The binder covers a mixed surface on a cupin type-2 domain-containing protein from Bacillales: a patch of hydrophobic side chains on beta strands, bordered by glutamates and by loops bearing valines, threonines and histidines. All structures and binding effects described here are computed, and none is measured.

The target sequence is: MEIKQREKQTDVVQAFFQHQYPNANVTVGYVTIPAGERLPKEGTTAHHEQEYSYVLKGSLKGESGKEPYEINAGEFSYIPAGEPHWCVNEGQEAVELVYAMVETK

The starting binder is a nanobody (VHH): ELQLVESGGGLVQAGGSLTVSCAASGDIGTIEAMGWSRQAPGKERELVAEIIVWGATNYADTVKGRFTISRDNAKNTLYLQMNSLKPEDTAMYYCAAKKSPLTRKYDHWGQGTQVTVSG

A model of the two together, with the target as the first chain:
């Protein structure tokens, strides 16, 4: 069993576990998104990884698969591989979330 | 299309300093993270430094305290300031970009710039 502790900063992306399996790559980590920050800065992004998240603090708004969404603290999200998405932290404080990125082969 | 062009590599003596640069052009608005990876002969490519679009940085332990990554957003240029260089820092240095801060893999790469540390 491995235990890792995050750094207490408001502007970090920390991958704590990066595991390669015969048919998958898994990354589990923690991210802090500053107030006013949009991801990506322009347009949308998509990636080959399945993206799972849990919001610890704050809220994000955006679109995924051309559908508007809002995710709040205490909520889980799943973005399918290849689905175009963007989000923004329109709040006054940093958003904190845990994520898992799963690339299947 | 996103393009990355490195420059500033060269020969430097051990203990010296060097700055390498990477100019980004094309579809730059979707970049969420940029980084520097290096590959020495016979070794695998190693990510040495990375910067997230809002300024957060990560470093490999082997370069921490010696290397500094920075980005000039007005020029769309990524820098790596390398201080206290050692012969083991000799490698081809590649600029990389990705469109998510959470993904492990970088999806865009430059051609590389050679850094050679003698002594």
């Amino acid at each position: 069993m491995e235990i890792k502790q995050r750094e207490k900063q408001t502007d970090v992306v920390q991958a704590f576990f990066q595991h390669q399996y015969p048919n998958a790559n898994v990354t589990v980590g923690y991210v802090t998104i500053p107030a006013g920050e949009r991801l990506p800065k322009e347009g949308t992004t998509a990636h080959h990884e399945q993206e799972y998240s849990y919001v610890l603090k704050g809220s994000l708004k955006g679109e995924s698969g051309k559908e508007p969404y809002e995710i709040n603290a205490g909520e889980f999200s799943y973005i399918p591989a290849g689905e175009p998405h963007w989000c923004v932290n329109e709040g006054q404080e940093a958003v904190e979330l845990v994520y898992a990125m799963v690339e299947t082969k | 299309e996103l393009q990355l062009v490195e420059s500033g590599g060269g020969l430097v003596q051990a203990g010296g300093s060097l700055t390498v640069s990477c100019a980004a052009s094309g579809d730059i608005g979707t970049i969420e993270a940029m980084g520097w990876s290096r590959q020495a002969p016979g070794k695998e490519r190693e990510l040495v430094a990375e910067i997230i679009v809002w300024g957060a940085t990560n470093y490999a332990d082997t370069v921490k305290g010696r290397f500094t990554i920075s980005r000039d957003n007005a020029k769309n240029t990524l820098y790596l300031q390398m201080n206290s260089l050692k012969p083991e820092d000799t490698a081809m240095y590649y600029c990389a970009a990705k469109k998510s801060p959470l993904t492990r893999k970088y999806d865009h790469w430059g051609q590389g710039t050679q850094v050679t540390v003698s002594g």

Numbering runs sequentially along each chain and follows no antibody scheme. The binder's CDR3 sets Leu102 on target Val31, Tyr99 and Met101 and pairs Lys105 with target Glu103. CDR2 lays Trp54 against target Val31, Pro34, Glu37 and Leu39, while CDR1 follows the target from Leu39 to Glu42. Each mutant is compared with the baseline, the best design so far.

The first mutant is G29K+P101Y+T103L. Binder Gly29 shares a backbone hydrogen bond with target Glu42, Pro101 grazes target Val13, and Thr103 rests on target His47 and Glu49. The predicted effect is negative. The mutant cannot be placed reliably on the target, so its contacts are unknown. Each substitution adds bulk, which makes crowding plausible, but none can be singled out.

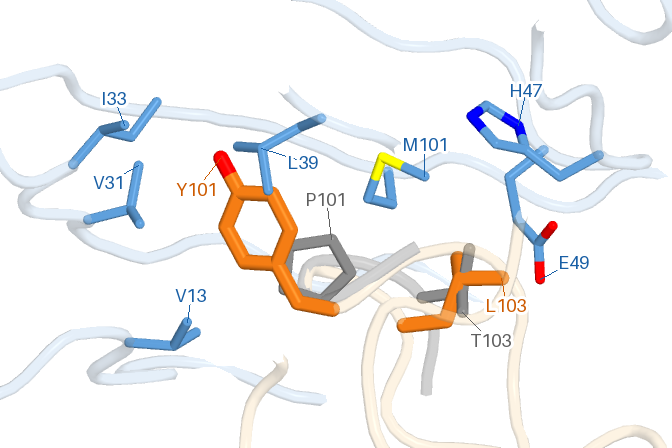
Binder T103L and P101Y near target Val13, His47 and Glu49, with old side chains in gray, new ones in orange and target residues in blue. Each close-up shows one of several predicted models, with close polar atoms joined by dashes; a bond that most other predictions lack is treated as absent in the text.

In T30S+A33I+K99F, binder Thr30 starts out brushing target Pro40, Glu42 and Thr44, Ala33 has no lasting contact, and the Lys99 backbone hydrogen-bonds to target Thr45. This mutant is a far poorer predicted binder. Again no dependable binding position emerges. Hydrophobic bulk at 33 or 99 may disturb the binder's loops, though there are no contacts to confirm it.

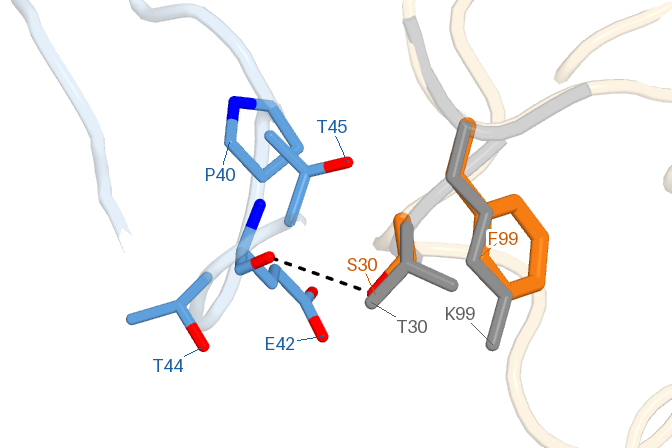
Binder T30S and K99F beside target Pro40, Glu42, Thr44 and Thr45.

K99D+P101I replaces the binder lysine whose backbone holds target Thr45 and the proline that only just reaches target Val13. The modelled interface improves, and this mutant becomes the baseline. Asp99 keeps the backbone bond, while Ile101 packs against target Val13 and Leu39. Elsewhere, binder Gly29 gains a backbone bond to target Lys41 as binder Glu32 loses its own, Trp54 reaches target Ile33, and Leu102 meets target Glu51. Better hydrophobic filling by isoleucine is a likely contributor, although the two substitutions are not separated.

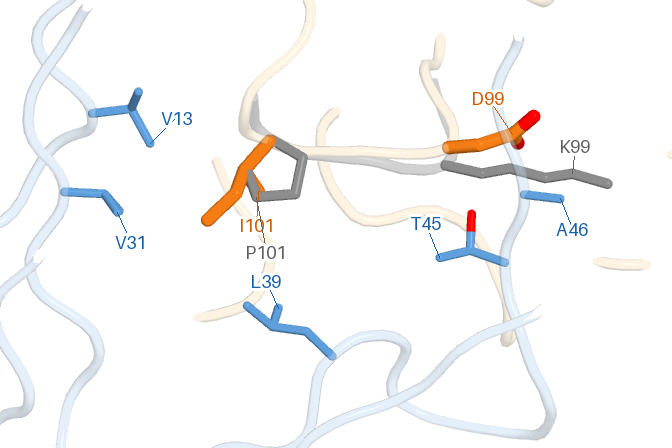
Binder P101I and K99D with target Val13, Leu39 and Thr45.

I52L+T103S alters binder Ile52, now in faint contact with target Asp11 and Val12, and Thr103, which lies against target His47 and Glu49. The predicted effect is positive, and both substitutions are carried forward. Leu52 settles on target Val12, and Ser103 hydrogen-bonds to target Glu49. The smaller serine may present its hydroxyl to the carboxylate more easily, and the leucine's packing may also help.

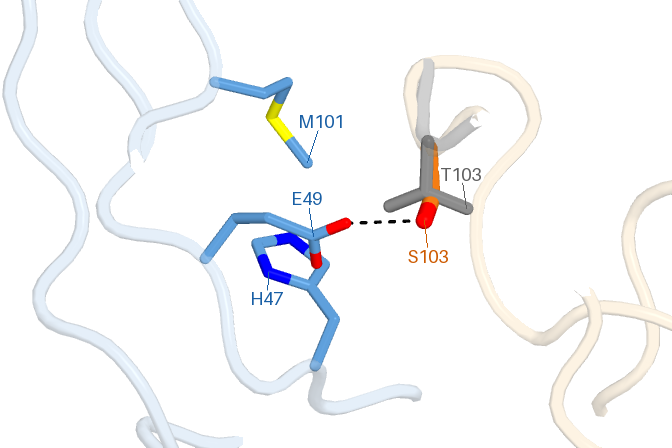
Binder T103S with target His47, Glu49 and Met101.

A56Y+S103G enlarges binder Ala56, which touches target Asp11, and removes the serine side chain bonded to target Glu49. The modelled interface deteriorates sharply. Tyr56 hydrogen-bonds to target Gln9 and contacts target Val12, but Gly103 only skims target Glu49 and Met101. Binder Leu52, Trp54 and Arg104 lose their packing with target Val12, Ile33 and Gln18, respectively. The missing hydroxyl, a looser CDR3 and a displaced CDR2 could each play a part.

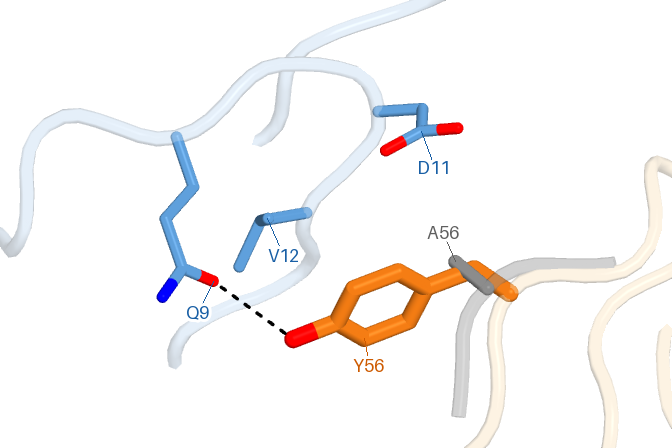
Binder A56Y with target Gln9, Asp11 and Val12.

T30Q+T57L+S100P spans all three binder loops. Thr30 lightly touches the target loop around Glu42, Thr57 grazes target Val12, and Ser100 sits against target His47. The predicted effect is strongly negative. The mutant yields no trustworthy complex to inspect. Proline restricts the backbone and removes an amide hydrogen, so it may distort CDR3, but this is conjecture.

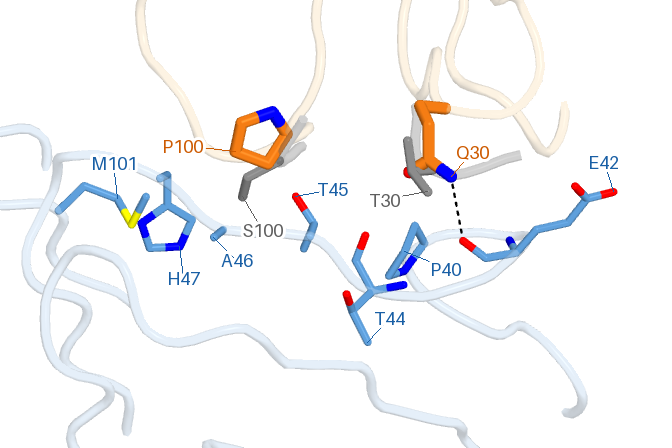
Binder T30Q and S100P near target Pro40, Glu42, Thr45 and His47.

I101V+L102E changes binder Ile101, which covers target Val13 and Leu39, and Leu102, which contacts target Val31, Glu51, Tyr99 and Met101. The result is a much poorer predicted binder. Val101 retains only target Val13, and binder Trp54 loses target Ile33. Glu102 keeps the hydrophobic neighbors and adds a backbone hydrogen bond to target Tyr99, but lies close to target Glu51. Charge repulsion in a largely nonpolar site probably compounds the lost packing.

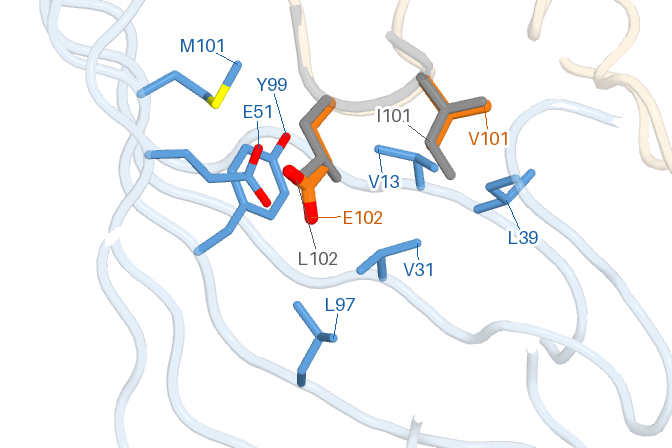
Binder L102E and I101V among target Val13, Leu39, Glu51 and Tyr99.

L102W+K105Q puts a large ring in place of the same binder leucine and neutralizes Lys105, the salt-bridge partner of target Glu103. The modelled interface deteriorates greatly. Trp102 adds target Ile33 and Leu97 but leaves Glu51, and Gln105 finds no stable partner. Binder Gly29, Trp54 and Ser100 lose their respective interactions with target Lys41, Ile33 and His47. The ring may push neighboring residues out of place, a cost that cannot be separated from the broken salt bridge.

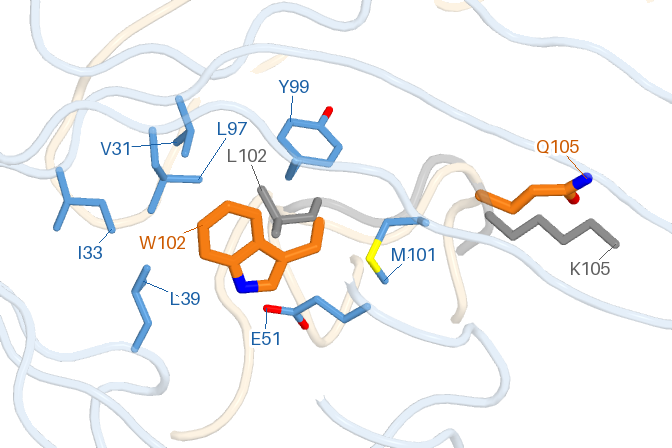
Binder L102W and K105Q, with target Val31, Ile33, Leu97, Tyr99 and Met101.

In V53I+D99H+K105R, the outgoing binder residues are Val53, against target Lys41, Asp99, with its backbone bond to target Thr45, and Lys105, paired with target Glu103. This mutant is a better predicted binder and becomes the baseline. Those interactions all persist, while Ile53 adds target Leu39, Arg105 adds target His48, and binder Leu102 now reaches target Val13. The gain plausibly comes from extending the packing while preserving the charge pair. The contacts show no distinct role for the histidine side chain at 99.

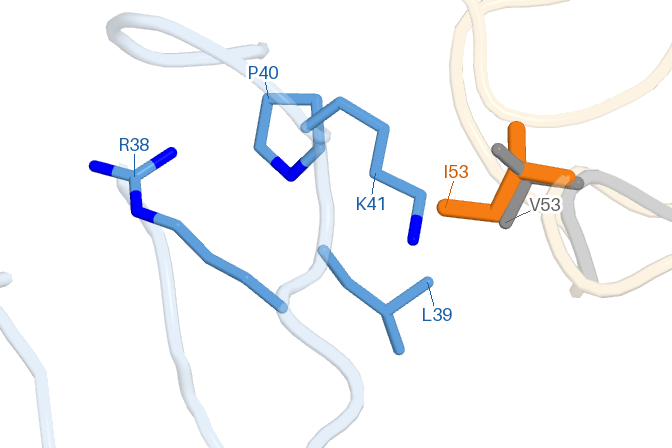
Binder V53I beside target Leu39, Pro40 and Lys41.

A56H+L102V+R105V replaces binder Ala56, now on target Asp11 and Val12, Leu102 in the hydrophobic patch, and Arg105 at target His48 and Glu103. The predicted effect is negative. His56 gains a hydrogen bond to target Asp11, but Val102 falls short of target Val13 and Glu51, Val105 cannot form the salt bridge, and binder Arg104 loses target Thr27. The CDR3 losses seem to outweigh the new bond.

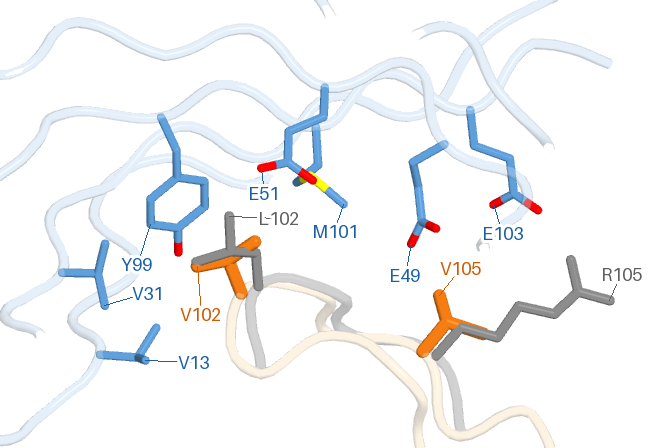
Binder L102V and R105V with target Val13, Val31, Glu51 and Glu103.

I101L+R105F exchanges the binder isoleucine on target Val13 and Leu39 for its isomer, and the arginine at target His48 and Glu103 for an aromatic ring. The modelled interface deteriorates. Leu101 keeps the same partners, although binder Leu102 slips off target Glu51. Phe105 lies against target Asn25, Glu49 and Glu103, a polar, acidic setting that probably suits a cation better.

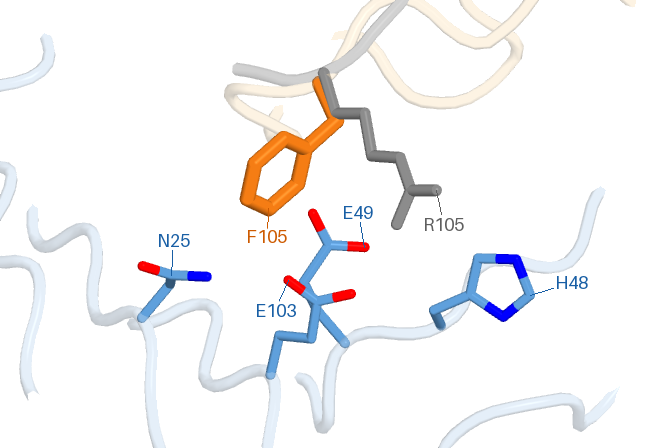
Binder R105F with target Asn25, His48, Glu49 and Glu103.

T57Q+S100T+L102I involves binder Thr57, marginally in touch with target Val12, Ser100 on target His47, and Leu102 in the hydrophobic patch. The mutant is a poorer predicted binder. Each position keeps its partners, and Thr100 even adds a hydrogen bond to target Thr45, so the contacts do not explain the result.

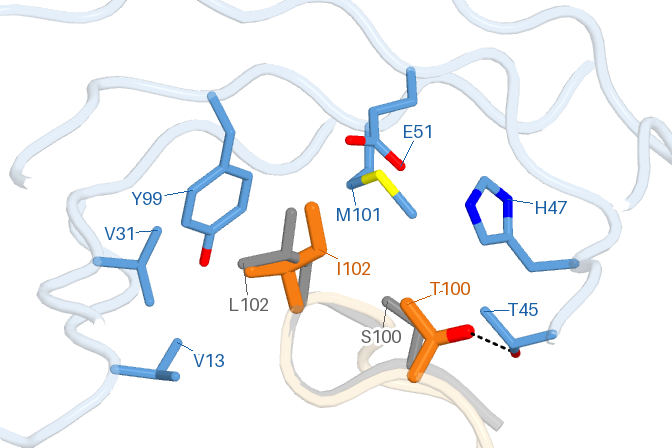
Binder L102I and S100T with target Val31, Thr45, His47 and Tyr99.

G29D+W54Y changes binder Gly29, whose backbone bonds to those of target Lys41 and Glu42, and Trp54, which hydrogen-bonds to the target Asp11 backbone and covers target Asp11, Ile33, Pro34, Glu37 and Leu39. The predicted effect is negative. Asp29 loses the backbone bonds and brings a like charge against target Glu42. Tyr54 trades target Asp11 and Ile33 for Val12 and a bond to the Thr32 backbone. Binder Ile53 and Ile101 also leave target Leu39, and binder Ala56 leaves target Asp11. Both repulsion and a smaller ring may loosen this side of the interface.

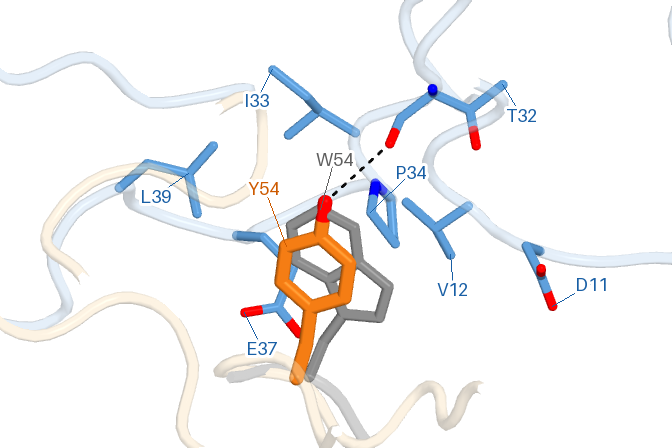
Binder W54Y among target Asp11, Thr32, Ile33, Pro34 and Leu39.

T30P+L102T+R104A alters binder Thr30, which skims the target loop from Pro40 to Thr45, Leu102 in the hydrophobic patch, and Arg104, which hydrogen-bonds to target Gln18 and rests against it and target Thr27. A poorer predicted binder results. Pro30 sits more closely on target Pro40, Thr44 and Thr45, but neighboring binder Gly29 loses both backbone bonds. Thr102 keeps only target Tyr99 and Met101, and Ala104 hardly reaches the target. The shorter CDR3 side chains probably leave their sites underfilled, while proline may bend CDR1 out of register.

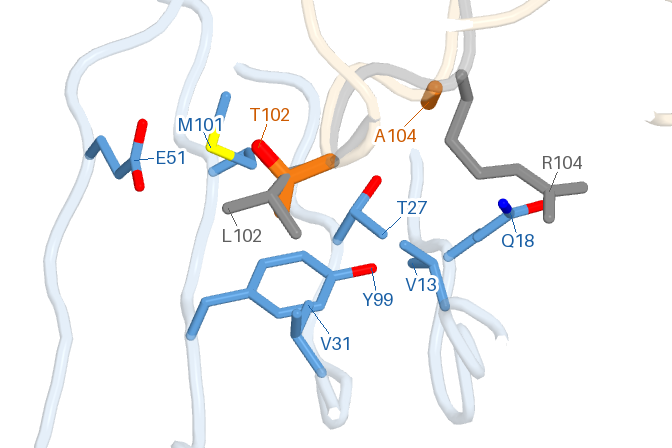
Binder L102T and R104A with target Gln18, Thr27, Val31, Tyr99 and Met101.

H99V+I101L replaces binder His99, bonded through its backbone to target Thr45, and Ile101, on target Val13 and Leu39. The modelled interface deteriorates. The new residues keep these contacts, but binder Leu102 loses target Glu51, just as in I101L+R105F. Leucine at 101 may therefore shift its neighbor, though an effect of valine is not excluded.

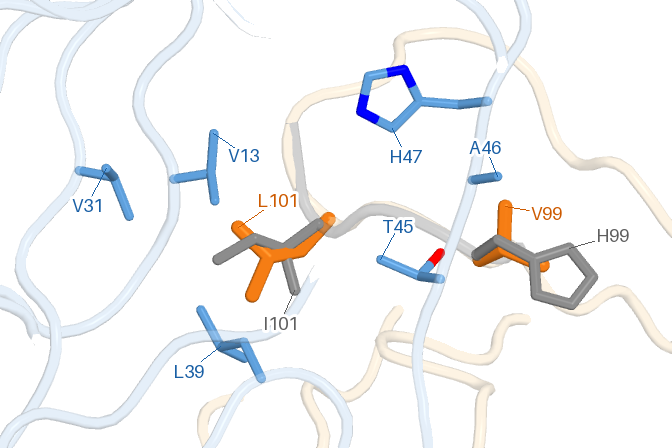
Binder I101L and H99V with target Val13, Leu39 and Thr45.

In A56K+S100T+D107N, binder Ala56 starts against target Asp11 and Val12, Ser100 lies on target His47, and Asp107 brushes target His48. The predicted effect is strongly negative. Lys56 contacts only target Val12, forming no salt bridge with nearby Asp11, while Thr100 stays on target His47 and Asn107 has no lasting partner. Binder Trp54 loses both its bond and its packing with target Asp11, and Leu102 leaves target Val13. The long lysine may push this target loop away, though the other substitutions could share the cost.

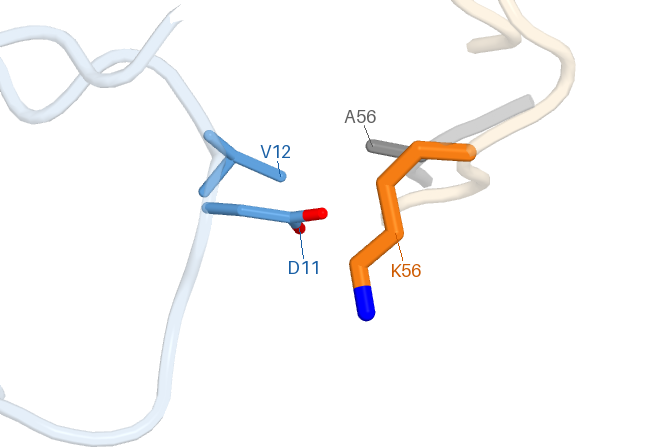
Binder A56K beside target Asp11 and Val12.

The best design overall is the baseline reached with V53I+D99H+K105R, which differs from the start by I52L+V53I+K99H+P101I+T103S+K105R. It is a far better predicted binder than the start, and its interface is modelled with moderate confidence.

Its sequence is: ELQLVESGGGLVQAGGSLTVSCAASGDIGTIEAMGWSRQAPGKERELVAEILIWGATNYADTVKGRFTISRDNAKNTLYLQMNSLKPEDTAMYYCAAKHSILSRRYDHWGQGTQVTVSG

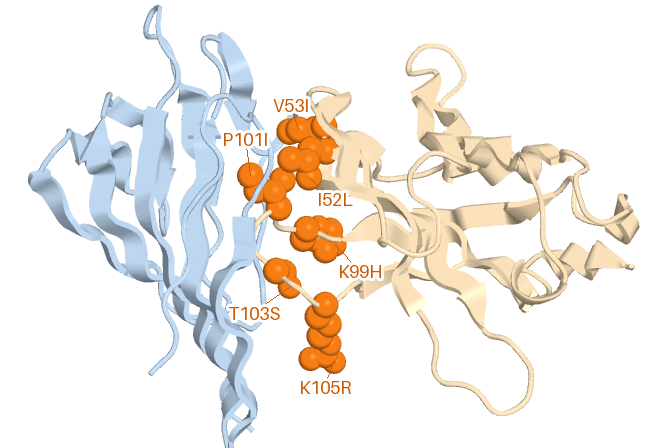
The whole final complex, with the target in pale blue, the binder in pale orange and the side chains that differ from the start as orange spheres.

On this target, the predictions favor a closely fitted hydrophobic center: binder Leu102 on target Val31, Tyr99 and Met101, Ile101 across target Val13 and Leu39, and Ile53 and Trp54 closing around that same Leu39. At the polar border they favor a small hydroxyl at binder position 103 for target Glu49, arginine at 104 for target Gln18, and a cation at 105 for target Glu103. Binder Gly29 and His99 contribute backbone hydrogen bonds, while the small Ala56 and Ser100 fit against target loops.

The predictions disfavor mutants that put an acid at binder position 29 or 102, near target glutamates, that enlarge position 56, that change the size or branching of Ile101 or Leu102, or that remove the charge at 105. Every mutant combines substitutions, so each of these preferences is an inference from grouped changes.